# Design review of a minibinder for bacterial thioredoxin

Target, bacterial thioredoxin: MFTEVNESNFTSEVINADSTVLVDFWAPWCGPCRMQTPILEALSKEVNGTVKIVKLNTDENNQTALQYGIRSIPTLIIFKNGKETERMIGVQSAEVLKSKLQ

Starting minibinder, 70 residues: NKEVVNALASAVMDGEGEPDDLVAEALREAGSREAFLRELERKLRIHEKIDESAGRAFSLMVSLARRLMQ

Here is the predicted structure of the unmutated complex.
């Protein structure tokens, strides 16, 4: 359901975005990553367009994952005005994510 | 072979059976045992840097696959 970003569109979708972007670094085989997805779906309804939520598949985009120093998945990073403002490791509740998003 | 490797990795990491048995079954389902091993090795190289516990799991799967292919 969420936009998948990759090496070719990361800058346009995340860095140059007009809104706050939450990036979920994940992989298909990762159980905790699968638990994070429904939480993000619920969050997206609450934020209703004020935050852009995207996912980056580390199996397919390892250079970007390494560039941002990913050492555990899931990792969620919040970008504001193209700058990383928060980094959270592991499954995060909607409440925690909302508090970090504003 | 990406589908078979992803299913194997998920099953191993979720504890859905003995790793030896899971790898053996995945090898039987793979279209090419060599391609299956190469995909496992690719995931090991990626995830040993990105997620250490996943790296350990892929290392085990690579070791088991190599042994079973001998």
């Amino acid at each position: 359901m969420f936009t998948e970003v990759n090496e070719s569109n990361f800058t346009s979708e995340v860095i140059n975005a007009d809104s706050t972007v939450l990036v979920d670094f994940w992989a298909p085989w990762c159980g905790p990553c699968r638990m994070q997805t429904p939480i993000l779906e619920a969050l997206s309804k609450e934020v209703n367009g004020t935050v852009k939520i995207v996912k980056l598949n580390t199996d397919e985009n390892n250079q970007t994952a390494l560039q941002y120093g990913i050492r555990s998945i899931p990792t969620l990073i919040i970008f504001k005005n193209g700058k990383e403002t928060e980094r959270m490791i592991g499954v995060q509740s909607a409440e925690v994510l909302k508090s970090k998003l504003q | 072979n990406k589908e078979v490797v992803n299913a194997l990795a998920s099953a191993v990491m979720d504890g859905e059976g003995e790793p030896d048995d899971l790898v053996a079954e995945a090898l039987r389902e793979a279209g090419s045992r060599e391609a299956f091993l190469r995909e496992l090795e690719r995931k090991l190289r990626i995830h040993e840097k990105i997620d250490e516990s996943a790296g350990r799991a892929f290392s085990l799967m690579v070791s088991l696959a190599r042994r079973l292919m001998q």

The site centered on target Trp29, met by binder Ala9, Met13, His47, Ala54 and Phe58. The binder's first helix also reached target Arg34, while its third ran past target Thr58, Asp59, Asn62 and Leu66. Where that helix ended, binder Ile50 and Asp51 hydrogen-bonded to the backbone of the target's Arg71–Ile73 loop.

All structures and binding effects here were computed, not measured, and may be mistaken. Each round mutated the best design so far, called the parent.

## Round 1: Met13Gln/Asp51Glu

Binder Met13 lay against target Trp29, and binder Asp51 hydrogen-bonded to the backbone of target Ile73. Modeling suggested that, upon Met13Gln/Asp51Glu, the binder lost much of its affinity. No reliable pose emerged. A more polar neighbor for the tryptophan or an overlong acid could have been responsible.

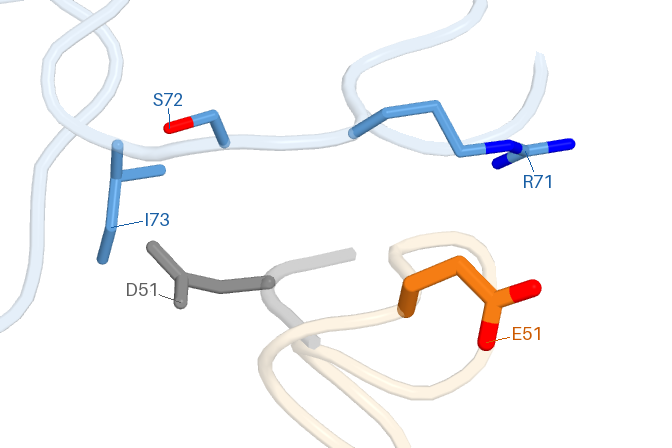
Asp51Glu, overlaid on the parent's pose by target Arg71, Ser72 and Ile73, with the old side chain gray, the new orange and target residues blue. Throughout, dashed lines are the polar contacts of just the one model drawn; only those that persist from model to model count as bonds in the text.

## Round 2: Ala54Val

Ala54, in the binder's fourth helix, touched target Trp29. The short version of the prediction for Ala54Val: likely no change. Valine kept that contact, and gains elsewhere may have offset binder Ile50 losing target Asn62, Ala65 and Leu66. Alanine stayed.

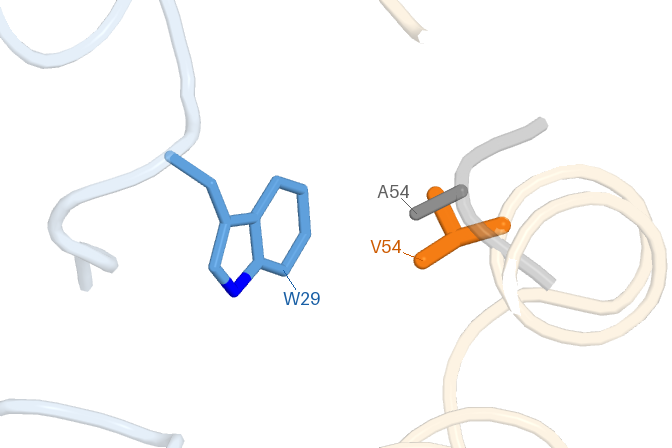
Ala54Val beside target Trp29.

## Round 3: Asp51Glu/Ala54Glu

Binder Asp51 met target Ser72 and Ile73, while binder Ala54 faced target Trp29. The Asp51Glu/Ala54Glu variant was predicted to bind less strongly. It could not be placed with confidence. Charge beside the indole ring or extra length at the loop might have hurt, but neither mutation was tested alone.

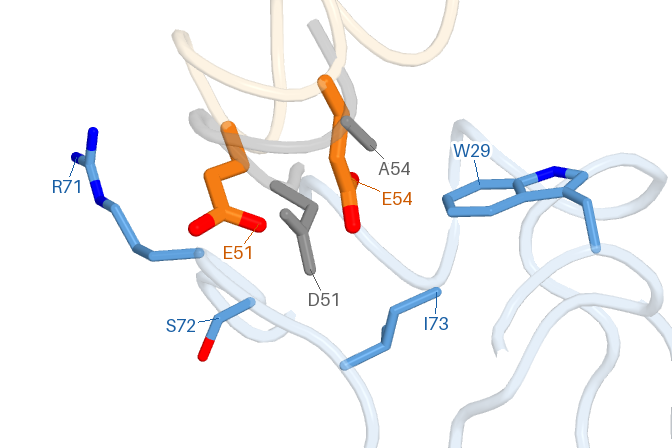
Asp51Glu/Ala54Glu with target Trp29, Arg71, Ser72 and Ile73.

## Round 4: Leu44Ala

Leu44, in the binder's third helix, had no stable target contact. With Leu44Ala, the predicted association seemed to improve, and the variant became the parent. Alanine also stayed off the target, while binder Asn6 gained target Pro28 and binder His47 lost target Thr58. These shifts did not explain the gain.

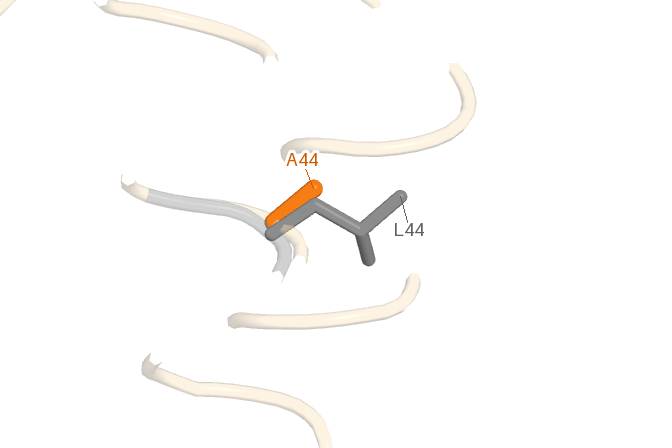
Leu44Ala, with no target residue near enough to draw.

## Round 5: Asp14Glu

Asp14, in the binder's first helix, formed a salt bridge with target Arg34. Modeling suggested that the binder retained its affinity upon Asp14Glu. Glutamate preserved the bridge, so either length of acid appeared acceptable. The parent was kept.

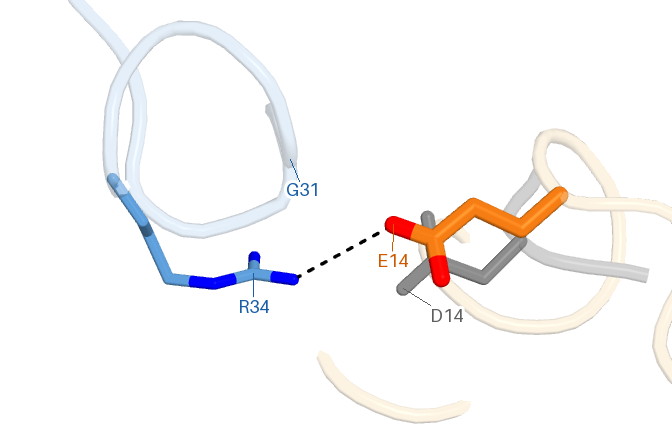
Asp14Glu near target Gly31 and Arg34.

## Round 6: Ala54Leu

Binder Ala54 presented only a methyl group to target Trp29. The short version of the prediction for Ala54Leu: likely far worse binding. Leucine reached target Ile73 as well, but binder Ile50 lost target Thr58 and Ala65, and binder Asn6 lost target Pro28. A space that tolerated valine was perhaps too tight for leucine.

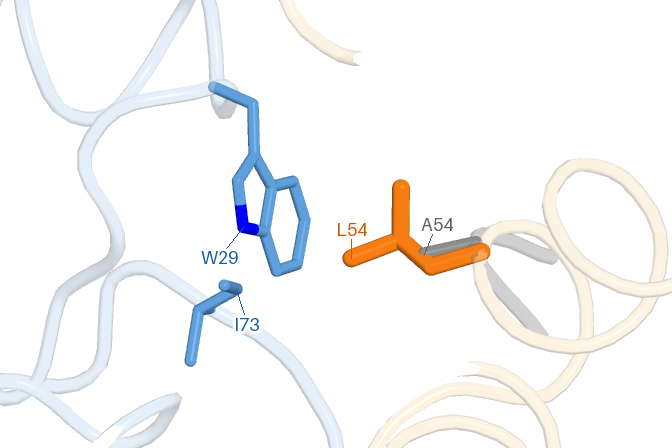
Ala54Leu with target Trp29 and Ile73.

## Round 7: Asn6Val/Asp51Tyr

Binder Asn6 touched target Pro28, and binder Asp51 held the backbone of target Ile73. The Asn6Val/Asp51Tyr variant was predicted to bind far less strongly. Valine kept its neighbor. Tyrosine spread across target Trp29 and Ile70 through Ile73 and hydrogen-bonded to target Thr58, but the backbone bond vanished, as did hydrogen bonds from binder Ser10 and Arg42. Broader contact apparently could not replace them, although the mutations were not separated.

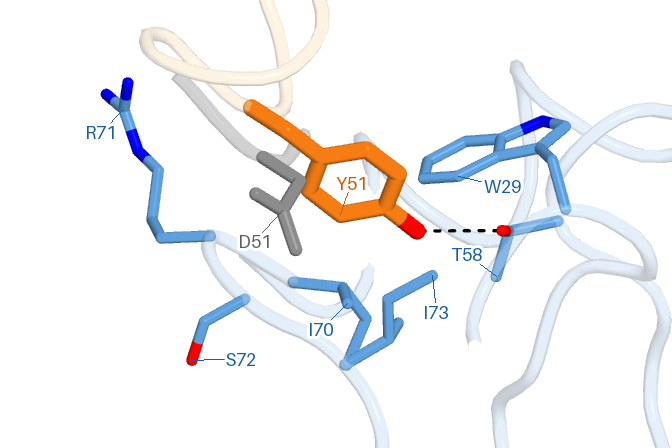
Asp51Tyr among target Trp29, Thr58 and Ile70 through Ile73.

## Round 8: Asp21Glu/Ile46Thr

Binder Asp21, in the second helix, lacked a steady partner, while binder Ile46 rested on target Asn62. With Asp21Glu/Ile46Thr, the modeled association seemed to improve, and both were carried forward. Glutamate stayed off the target and threonine kept the contact. Neighboring binder His47 gained a hydrogen bond to target Thr58 and packing against target Asp59. The smaller threonine may have let the helix settle, but the credit belonged to the pair.

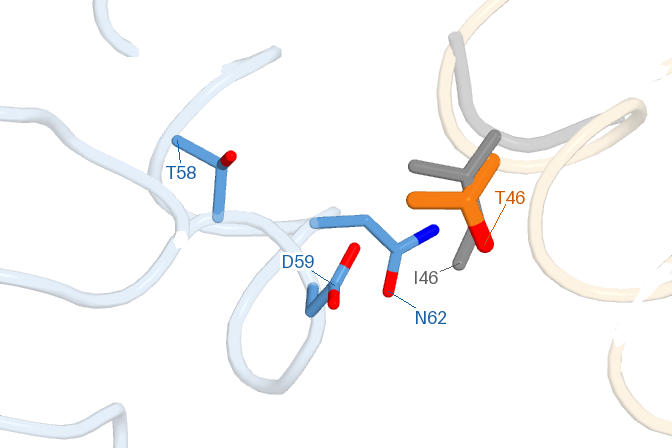
Ile46Thr near target Thr58, Asp59 and Asn62.

## Round 9: His47Tyr

Binder His47 touched target Trp29 and hydrogen-bonded to target Thr58 and Asp59. Modeling suggested that, upon His47Tyr, the binder gained affinity, making this the new parent. Tyrosine kept those interactions, adding packing against Thr58 and a bond to the Asp59 backbone. Its longer, hydroxyl-tipped side chain plausibly suited a patch both aromatic and polar.

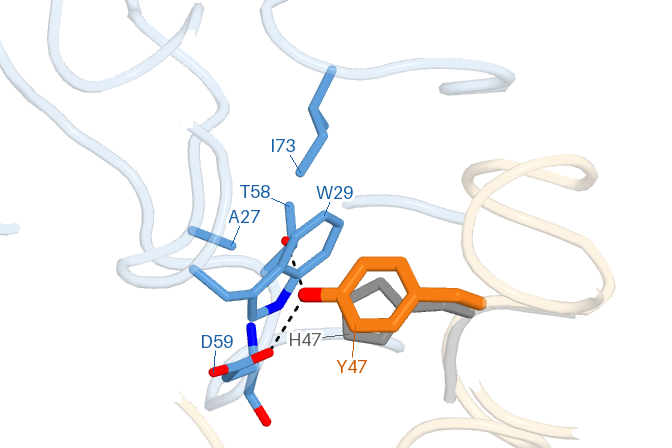
His47Tyr with target Trp29, Thr58 and Asp59.

## Round 10: Phe58Leu

Phe58, in the binder's fourth helix, leaned on target Trp29. The short version for Phe58Leu: much worse predicted binding. Leucine made no lasting target contact, and binder Ser10 lost its hydrogen bond to target Arg34. The phenyl ring's reach and flat face were probably needed to meet the tryptophan.

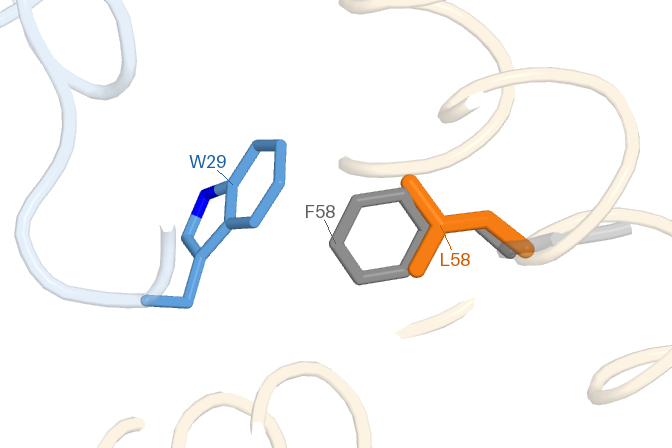
Phe58Leu and target Trp29.

## Round 11: Lys43His

Binder Lys43 lay along target Trp29 and formed a salt bridge with target Asp59. The Lys43His variant was predicted to bind about as strongly, and was not adopted. Histidine left the tryptophan but hydrogen-bonded to the aspartate, suggesting that a polar partner could substitute for the charge pair.

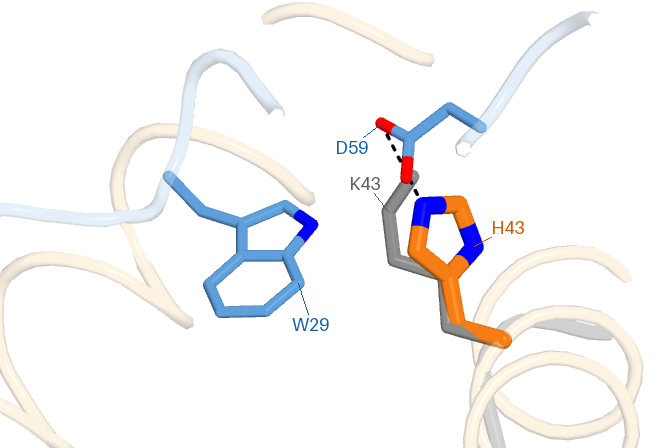
Lys43His near target Trp29 and Asp59.

## Round 12: Tyr47Gln

Binder Tyr47 spanned target Trp29, Thr58 and Asp59. With Tyr47Gln, the predicted association seemed to hold. Glutamine lost the bond to the Asp59 backbone but still touched the tryptophan and hydrogen-bonded to both polar residues. A ring therefore appeared dispensable, though the parent kept tyrosine.

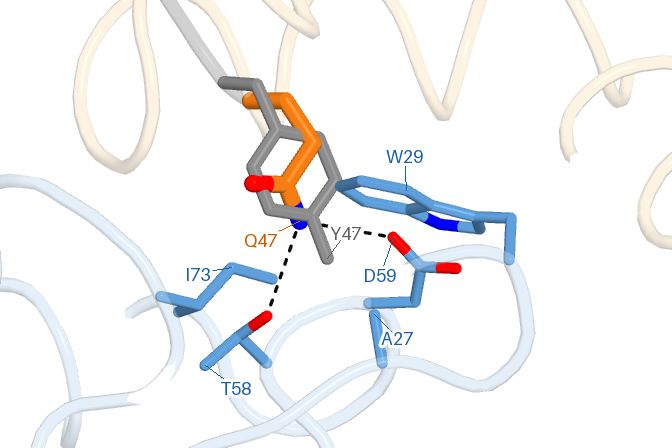
Tyr47Gln with target Trp29, Thr58 and Asp59.

## Round 13: Arg42Leu/Tyr47Leu

Binder Arg42 and Tyr47 both bonded to the backbone of target Asp59, and the tyrosine also to its side chain and target Thr58. Modeling suggested a large loss of affinity upon Arg42Leu/Tyr47Leu. Binder Leu42 had no regular partner, and binder Leu47 kept only target Trp29. Stripping hydrogen bonds from this polar patch was the likely cause, with each mutation's share unknown.

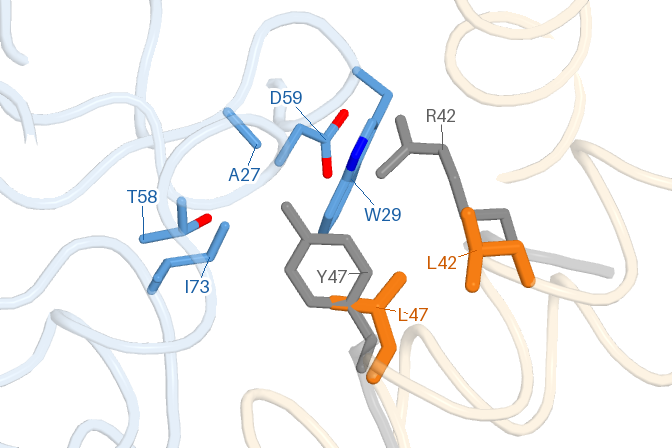
Arg42Leu/Tyr47Leu with target Trp29, Thr58 and Asp59.

## Round 14: Asp51Asn

Binder Asp51 touched target Ser72 and bonded to the backbone of target Ile73. The short version of the prediction for Asp51Asn: likely worse binding. Asparagine kept the serine contact but lost the bond, and binder Ile50 lost its backbone bond to target Arg71. Since the size hardly changed, a carboxylate was probably the better acceptor for the backbone NH.

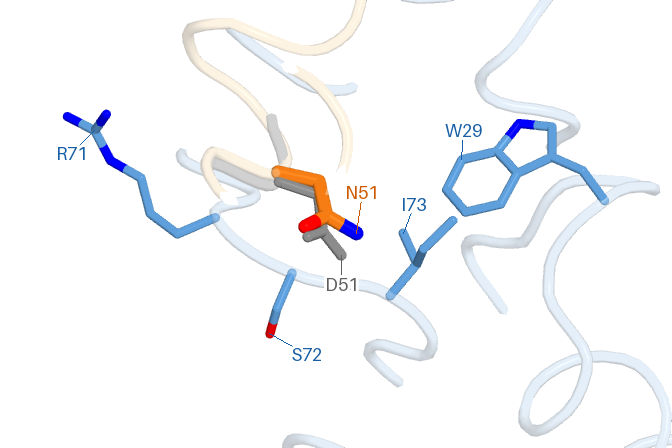
Asp51Asn beside target Trp29, Arg71, Ser72 and Ile73.

## Round 15: Ile50Phe

Binder Ile50 nestled among target Asn62, Ala65, Leu66 and Ile70, its backbone bonded to target Arg71 and Ser72. The Ile50Phe variant was predicted to bind much less strongly. Phenylalanine kept most of the packing and reached target Thr58, but both backbone bonds disappeared. The larger ring may have pushed the main chains apart.

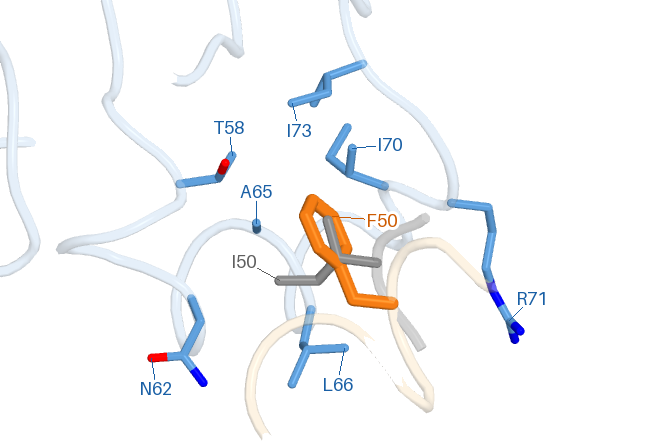
Ile50Phe among target Thr58, Asn62, Ala65, Leu66 and Ile70.

## Round 16: Arg42Lys

Binder Arg42 hydrogen-bonded to the backbone of target Asp59. With Arg42Lys, the computed association seemed to hold, and the parent was retained. Lysine made no persistent contact, so that bond appeared expendable. This hinted that Tyr47Leu had been the costlier mutation in round 13, although lysine, unlike leucine, preserved the charge.

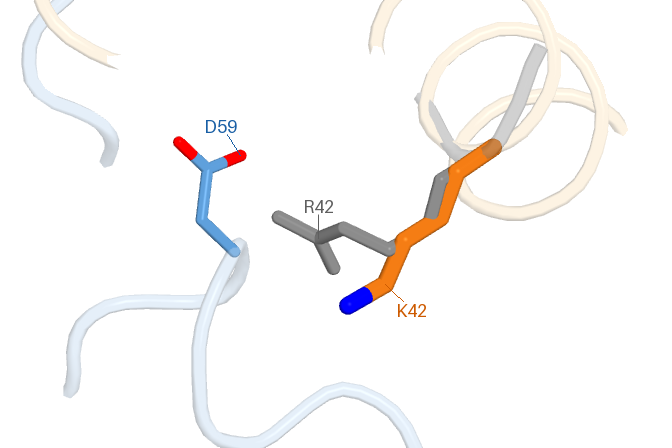
Arg42Lys near target Asp59.

## The resulting design: Asp21Glu/Leu44Ala/Ile46Thr/His47Tyr

The best design, reached in round 9, had a confidently modeled interface and was predicted to bind far better than the start.

Final sequence: NKEVVNALASAVMDGEGEPDELVAEALREAGSREAFLRELERKARTYEKIDESAGRAFSLMVSLARRLMQ

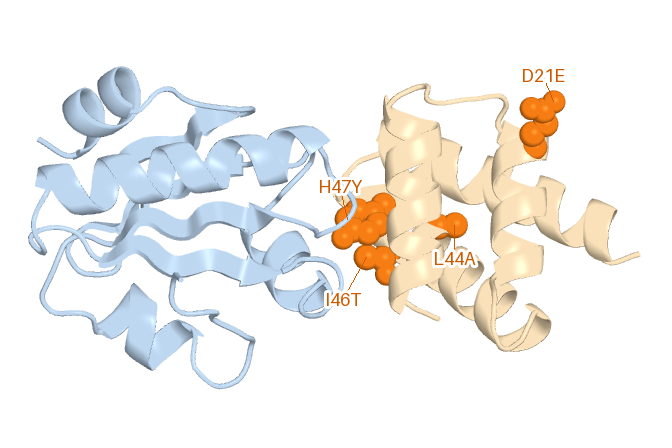
The final complex, with the target pale blue, the binder pale orange and the mutated side chains as orange spheres.

## What this target wants

The predictions favored nonpolar cover for target Trp29, supplied by binder Ala9, Met13, an aromatic Phe58 and a small residue at position 54. Leucine at either 54 or 58 was costly.

At the target's Arg71–Ile73 loop, they favored binder Ile50 and Asp51, which combined close packing with backbone hydrogen bonds. Every variant that replaced either fared worse, so bulk here, or loss of the short carboxylate, looked best avoided.

Facing target Thr58 and Asp59, they favored a long hydrogen-bonding side chain at binder position 47, tyrosine or glutamine, and disfavored leucines at 42 and 47 together. Binder positions 14, 42 and 43 tolerated the polar swaps tried. Binder Ala44 and the Glu21/Thr46 pair also looked worth keeping, though their predicted benefit seemed indirect.